The target is a DUF4375 domain-containing protein from Pedobacter psychrophilus.

Target sequence: MTKNVLYLQSFIIILNLENNLIVIKVKIDNEKQPTYINITTKNNGVNITYAYHVLQSDKNEFGNINCYIPAFDIYFFAKSEEEGVLIGKALTKTFFSYWFSNQGMEKFALEINRLGFTSKNHQTAMFQLVKEKKIKNSIRFNSIRENIPAGFETARKKIQTGELNAA

Starting minibinder: MTEEEELEARFKSALRIVKILIKMDKNSPIAKRQLEFAKQYIEKYGLSPRSKREIELLEEQLNS

Co-folded model of the target and the binder:
């Protein structure tokens, strides 16, 4: 029995059915990078999930790789690509812990707005975070920040995700 | 943007996350390591006196 496997640029979903061939169309979002911030209310607080790209250069003259996260404008250094992923996860979690939990919703909203994150109903989302300081259901932001700095034109690009539960 | 301006912007962004790390944990091993690597770039590329002063202040905070 023939299995159809569709490979797309962003991700691959494979569905096997013995009696019938079912092809789930996997949409390629090659025009926008999958960078987002989702803020969802929970019984005991707020859940923040996010996705970002990390760019990793070849090793520099000091034996380190230069790493950059365009969405959050975070430059950092690592001794390997694997370490770079781990440090990036720690830094992005620290970014949200500081801005959302330590500084509060208003300062968090101003910072992600400064970074270019936008929401479908952006004015409403900003009003909730800045004035009401309350999230009714969820707010989704997407980033349009896609600049690639000099020296990163051939860098490896890796998609990462993270999560923070804030009380 | 000139090469010098781009290097300064990168350096500013690298120090920004270090400042945050220190505010959240004064003994952050990641902050110490990132600052050590940043110093290598300062010494090699001759970044501004303001950047040098900022590194000195951050090192003092880490050691406090």
């Amino acid at each position: 029995m023939t299995k159809n496997v569709l490979y797309l640029q962003s991700f691959i979903i494979i569905l096997n059915l013995e009696n019938n061939l079912i092809v789930i169309k996997v949409k390629i979002d090659n025009e926008k990078q999958p960078t987002y911030i989702n803020i969802t209310t929970k019984n005991n607080g707020v859940n923040i999930t996010y996705a970002y790209h990390v760019l990793q250069s070849d090793k520099n003259e000091f034996g380190n790789i230069n790493c950059y996260i365009p969405a959050f404008d975070i430059y950092f250094f690592a001794k390997s690509e694997e370490e770079g992923v781990l440090i990036g996860k720690a830094l992005t979690k620290t970014f949200f812990s500081y801005w959302f939990s330590n500084q509060g919703m208003e300062k968090f909203a101003l910072e992600i707005n400064r970074l270019g994150f936008t929401s479908k109903n952006h004015q409403t989302a900003m009003f909730q975070l800045v004035k009401e300081k309350k999230i009714k259901n969820s707010i989704r932001f997407n980033s349009i920040r896609e600049n690639i700095p000099a020296g990163f034109e051939t860098a490896r690009k890796k998609i990462q995700t993270g999560e923070l539960n804030a009380a | 943007m000139t090469e010098e301006e781009e290097l300064e912007a990168r350096f500013k962004s690298a120090l920004r996350i270090v400042k945050i790390l220190i505010k959240m944990d004064k003994n952050s091993p990641i902050a110490k390591r990132q600052l050590e690597f940043a110093k290598q770039y300062i010494e090699k590329y001759g970044l501004s006196p303001r950047s040098k002063r900022e590194i000195e202040l951050l090192e003092e905070q880490l050691n406090s």

All structures and outcomes here were computed rather than measured, with each effect judged by comparing predicted complexes.

## Design 1: positions 13, 33 and 34

For the binder variant with Ser13His, Arg33Trp and Gln34Met, predicted binding deteriorated sharply. On the binder's first helix, Ser13 had hydrogen-bonded to target Asp73. On the second, Arg33 had formed a salt bridge with target Glu83, and Gln34 a hydrogen bond to the backbone of target Phe77. All these links disappeared, and Trp33's new packing against target Ala78, Lys79 and Ile87 apparently could not compensate.

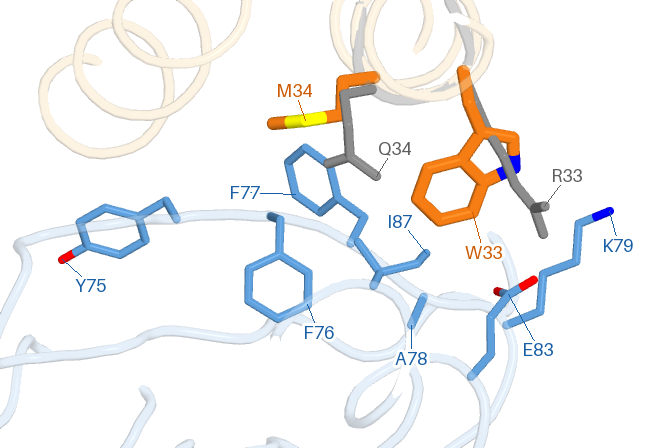
Arg33Trp and Gln34Met near target Phe77, Lys79 and Glu83, with old side chains in gray, new ones in orange and target residues in blue. Dashes in these pictures mark polar contacts in a single prediction; the text goes by what most predictions agree on, which may be fewer bonds.

## Design 2: positions 10, 13 and 14

Put simply, Arg10Ile, Ser13His and Ala14Tyr left the modelled binder sticking about as tightly as before. Ile10 gave up arginine's packing on target Tyr75 and Phe152 and its hydrogen bond to the target's Ala150 backbone. His13 again lacked the bond to target Asp73. Tyr14, however, reached beyond target Tyr75 to Phe76 and Phe77, perhaps offsetting those losses. The starting design remained the running best.

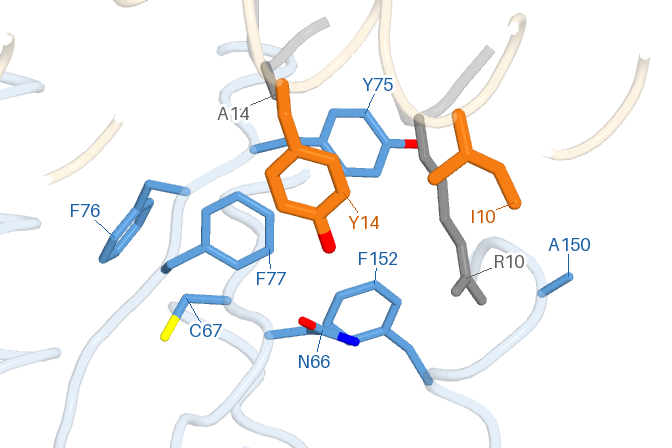
Ala14Tyr and Arg10Ile beside target Tyr75, Phe76, Phe77 and Ala150.

## Design 3: positions 10, 14 and 21

Following Arg10Lys, Ala14Tyr and Leu21Trp, predicted binding was greatly reduced. Lys10 kept the backbone bond to target Ala150, and Tyr14 packed as in Design 2. Suspicion therefore falls on Trp21, which added target Ala90 to leucine's partners, Leu91 and Thr94. Its bulk may have disturbed the fit, as nearby binder Lys23 lost its hydrogen bond to target Tyr98.

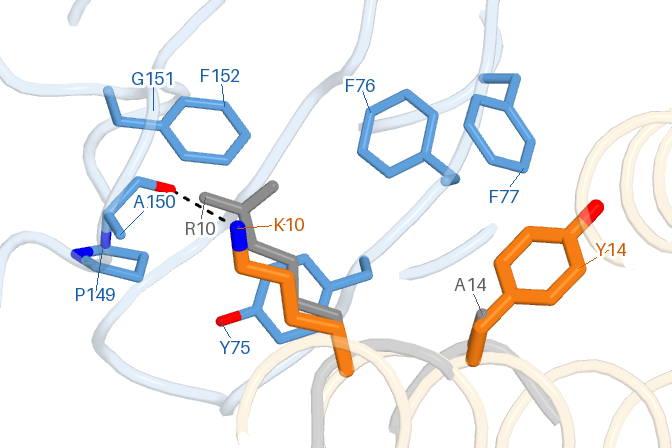
Arg10Lys and Ala14Tyr near target Tyr75, Phe77 and Ala150.

## Design 4: positions 10, 23 and 34

Together, Arg10Met, Lys23Trp and Gln34Leu were predicted to lower affinity substantially. Each traded a hydrogen bond for packing alone: Met10 lost the bond to target Ala150, Trp23 the bond to Tyr98, and Leu34 the bond to Phe77. Target backbone groups buried without a partner can be costly, which may explain part of the drop.

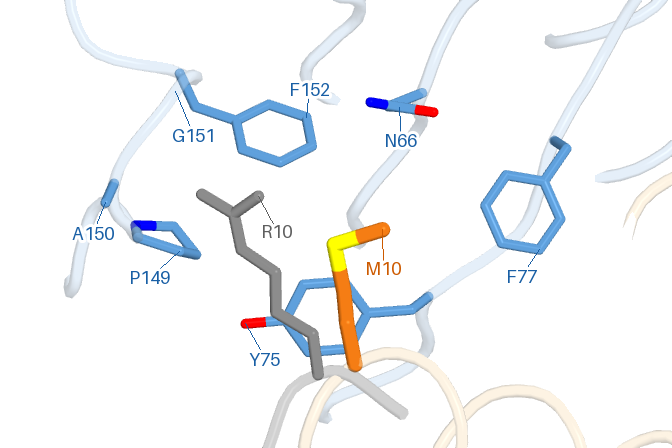
Arg10Met near target Tyr75, Ala150 and Phe152.

## Design 5: positions 20 and 44

Ile20Pro with Lys44Tyr versus the running best: the predicted advantage went to the running best. Pro20 still touched target Tyr98, but proline tends to distort helices, and binder Lys23 lost its bond to that tyrosine. Tyr44 stayed against target Glu61 and Phe62 but lacked the charge for lysine's salt bridge to Glu61.

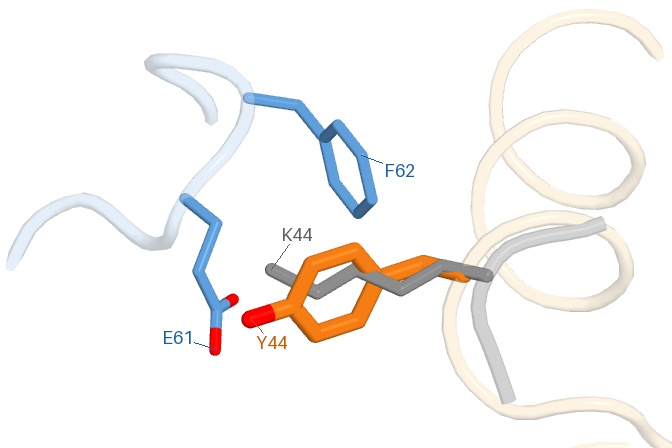
Lys44Tyr beside target Glu61 and Phe62.

## Design 6: positions 21 and 44

With Leu21His and Lys44Tyr, computed binding deteriorated badly. Tyr44 again forfeited the salt bridge. His21 kept leucine's contacts with target Leu91 and Thr94 and even hydrogen-bonded to Thr94. A polar ring probably suits the greasy surface of Leu91 poorly, whatever bond it gains.

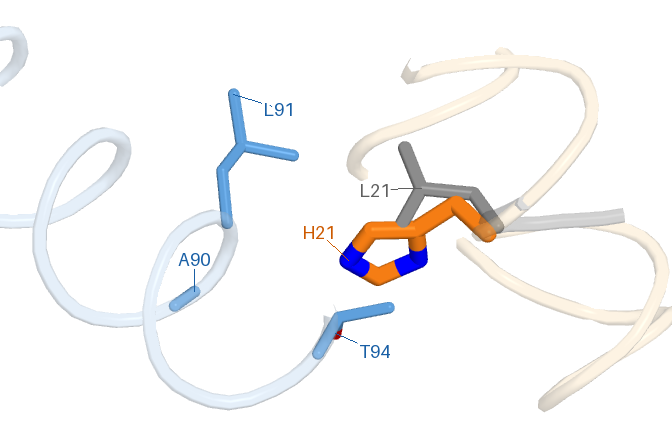
Leu21His beside target Ala90, Leu91 and Thr94.

## Design 7: positions 17, 34 and 37

Ile17Ser, Gln34Phe and Phe37Ile gave a binder expected to stick far less tightly. Small, polar Ser17 only grazed target Ile74 and Leu91, where isoleucine had nestled. Phe34 could not hydrogen-bond to the target's Phe77 backbone, and Ile37 no longer reached target Lys79. Losing hydrophobic packing and a polar anchor together plausibly accounts for the decline.

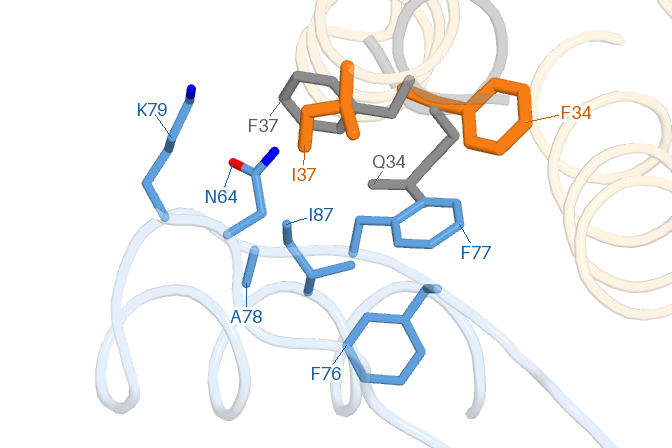
Phe37Ile and Gln34Phe near target Asn64, Phe76, Phe77 and Lys79.

## Design 8: positions 17 and 37

After Ile17Val and Phe37Gln, modelled binding was reduced. Val17 still touched target Ile74 and Leu91, though with one less carbon it may have filled the space less well. Gln37 kept phenylalanine's packing on target Asn64 and Phe77, left Lys79, and added a hydrogen bond to Asn64. The contacts alone did not explain the loss.

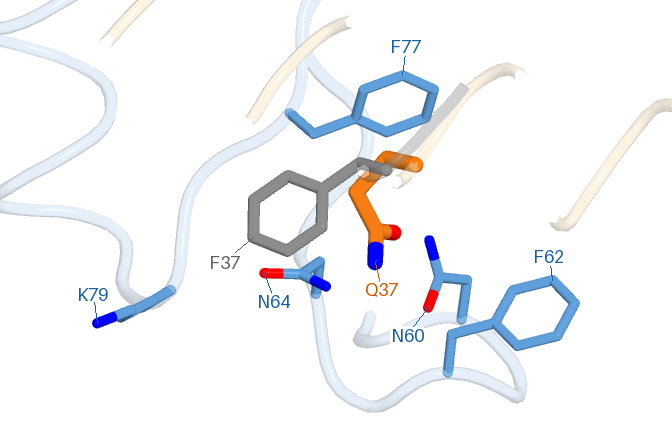
Phe37Gln near target Asn64, Phe77 and Lys79.

## Design 9: positions 37 and 45

Phe37Gln with Tyr45His was predicted to enhance affinity, and both edits entered the running best. Gln37 again paired its amide with target Asn64, while His45 preserved tyrosine's hydrogen bond to target Glu61 using a smaller ring. Since Design 8 also carried Gln37, the difference could reflect restoring Ile17, adding His45, or both.

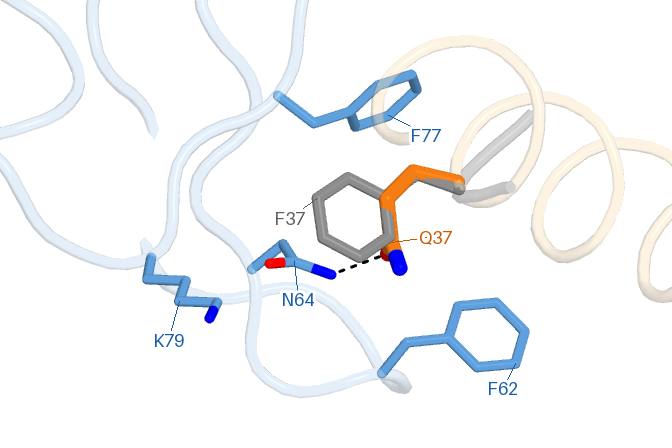
Phe37Gln among target Phe62, Asn64, Phe77 and Lys79.

## Design 10: positions 24 and 33

Met24Phe and Arg33Asn against the new running best: the predictions heavily favored the running best. Flexible Met24 had lain along target Thr94, Ser97, Tyr98 and Asn102, whereas the stiffer Phe24 met only Ser97. Short, neutral Asn33 lost the salt bridge to target Glu83. Binder Ser13 also let go of target Asp73, suggesting a wider shift.

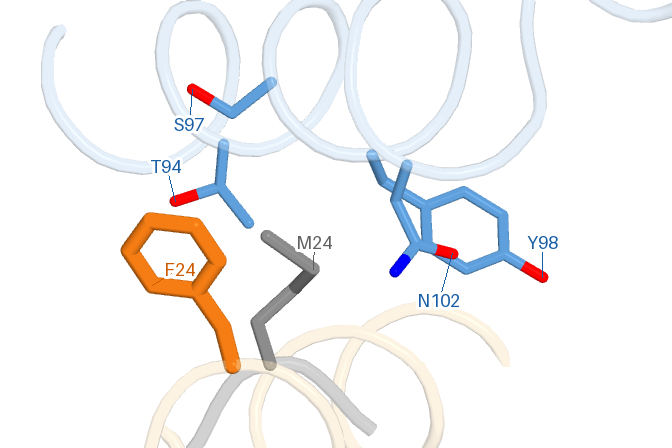
Met24Phe near target Thr94, Ser97, Tyr98 and Asn102.

## Design 11: positions 14, 40 and 50

For the Ala14Ser, Gln40Leu and Arg50Glu variant, predicted binding weakened. Ser14 and Leu40 retained their predecessors' partners, target Tyr75 and Phe62 respectively, and loop position 50 had no lasting target contact either way. Binder Ser13 shifted its bond to the backbone of target Asp73, but the contacts offered no clear explanation.

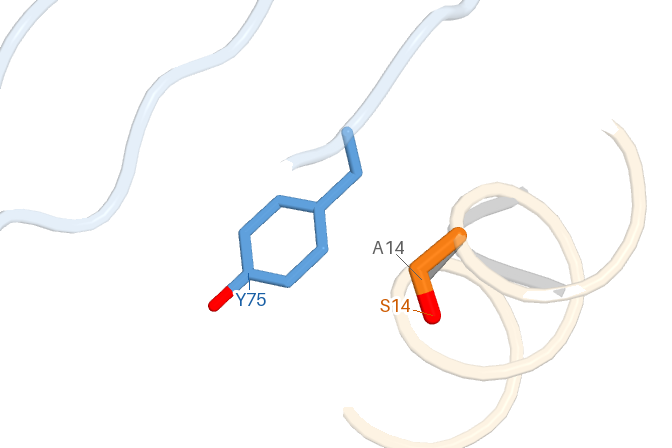
Ala14Ser beside target Tyr75.

## Design 12: positions 10, 13 and 14

Arg10Lys, Ser13Ala and Ala14Ser made the modelled binder stick less tightly. Lys10 kept the backbone bond to target Ala150 but lost the one arginine made to target Tyr75 in the running best. Ala13 had no hydroxyl to offer target Asp73. Ser14 gained contact with target Phe77, although both designs carrying it fell behind, hinting that serine suits this aromatic patch poorly.

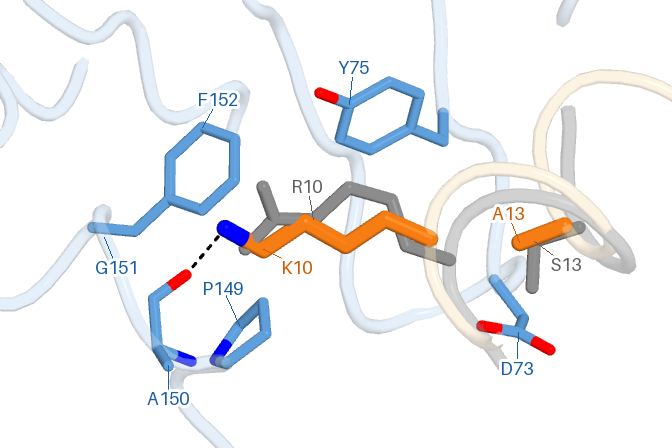
Arg10Lys and Ser13Ala near target Asp73, Tyr75 and Ala150.

## Design 13: positions 30, 38 and 41

Following Ile30Leu, Ala38Met and Tyr41Ile, computed binding was enhanced, and all three edits were carried forward. Ile30 had only brushed the target, whereas Leu30 settled against its Ile87 and Leu91. Met38 packed against target Phe77, which alanine had hardly reached, and Ile41 kept tyrosine's contacts with target Phe62 and Phe77. Fuller hydrophobic packing along the second helix probably helped, though no edit was tested alone.

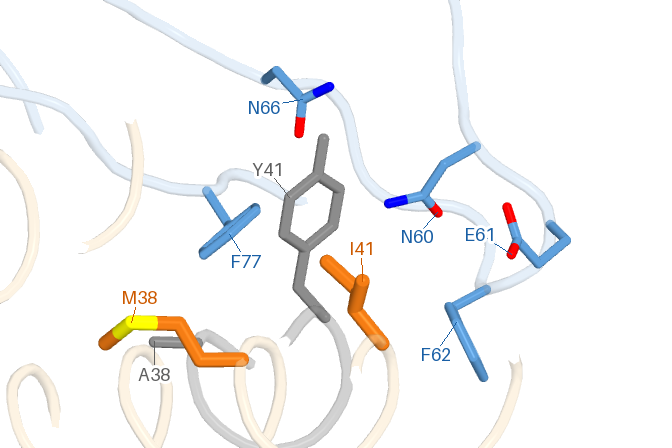
Tyr41Ile and Ala38Met near target Phe62 and Phe77.

## Design 14: positions 34 and 40

Gln34Trp with Gln40Leu was predicted to reduce affinity greatly. Leu40 still touched target Phe62. Trp34 reached target Ile87 but lost the backbone bond to Phe77, and binder Leu30 came away from target Ile87 and Leu91. The large ring may have crowded out that newly gained packing.

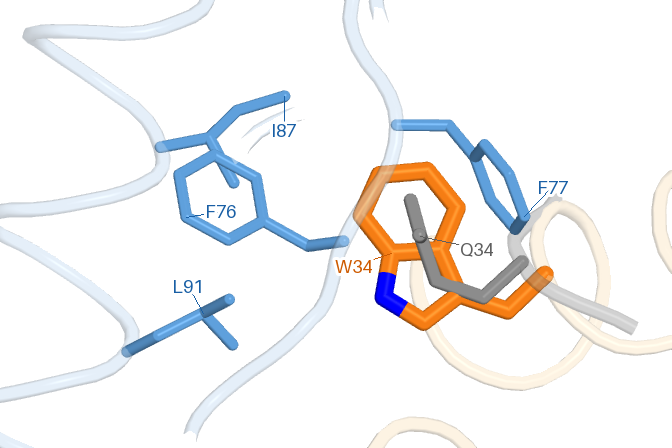
Gln34Trp among target Phe76, Phe77, Ile87 and Leu91.

## Design 15: positions 17, 21 and 37

Comparing Ile17Val, Leu21Asn and Gln37Tyr with the running best, the running best held a large predicted advantage. Val17 kept its partners, but polar Asn21 scarcely met target Leu91 and Thr94. Tyr37 exchanged the hydrogen bond to target Asn64 for one to Glu83 and left Phe62. Thinner hydrophobic cover over target Leu91 is a plausible cause.

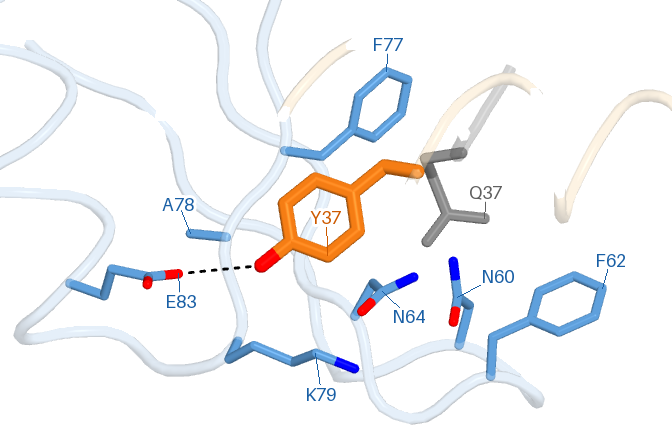
Gln37Tyr near target Asn64, Phe77 and Glu83.

## Design 16: positions 6, 17 and 21

With Glu6Leu, Ile17Tyr and Leu21His, expected binding deteriorated steeply. Position 6 only skimmed target Ala150, before and after. Tyr17 kept target Ile74 and reached Phe95, and His21 hydrogen-bonded to target Thr94, but both lost Leu91, probably a costly trade. Binder Arg16 also lost its salt bridge to target Asp73.

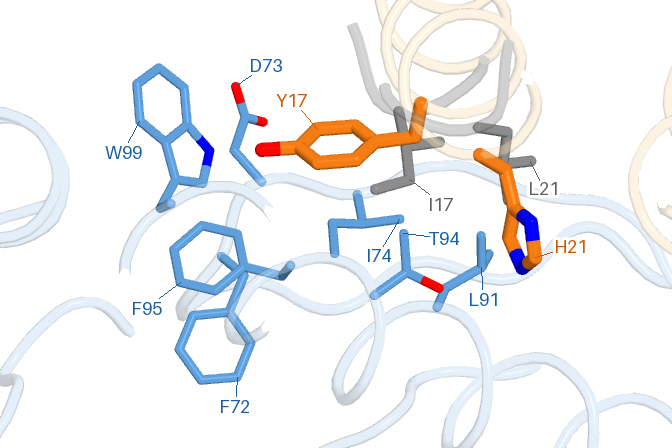
Ile17Tyr and Leu21His near target Ile74, Leu91, Thr94 and Phe95.

## What this target wants

Design 13 was the overall best, predicted to bind far better than the start, with a confidently modelled interface. It carried Ile30Leu, Phe37Gln, Ala38Met, Tyr41Ile and Tyr45His.

Final sequence: MTEEEELEARFKSALRIVKILIKMDKNSPLAKRQLEQMKQIIEKHGLSPRSKREIELLEEQLNS

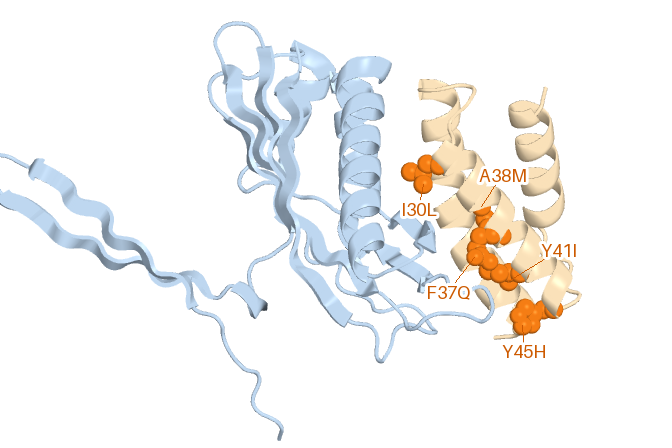
The final complex, with the target in pale blue, the binder in pale orange and side chains that differ from the start as orange spheres.

Edits always came in groups, so single-position preferences are inferences. The predictions favor medium-sized aliphatic side chains at binder positions 17, 21 and 30, around target Leu91. They also favor Ile20 and flexible Met24 beside target Tyr98, and Met38 and Ile41 against target Phe77.

Around this packing, they favor well-placed polar partners: binder Gln34 for the target's Phe77 backbone, Arg33 for Glu83, Gln37 for Asn64, His45 for Glu61 and Lys23 for Tyr98. Binder Arg10 and Ser13 added hydrogen bonds but seemed more negotiable when Tyr14 was present.

The predictions argue against polar or bulky residues at binder positions 17 and 21, proline in the first helix, and trading Arg33 or Gln34 for extra packing. Every design that replaced Leu21 or Gln34 was predicted to bind far more weakly.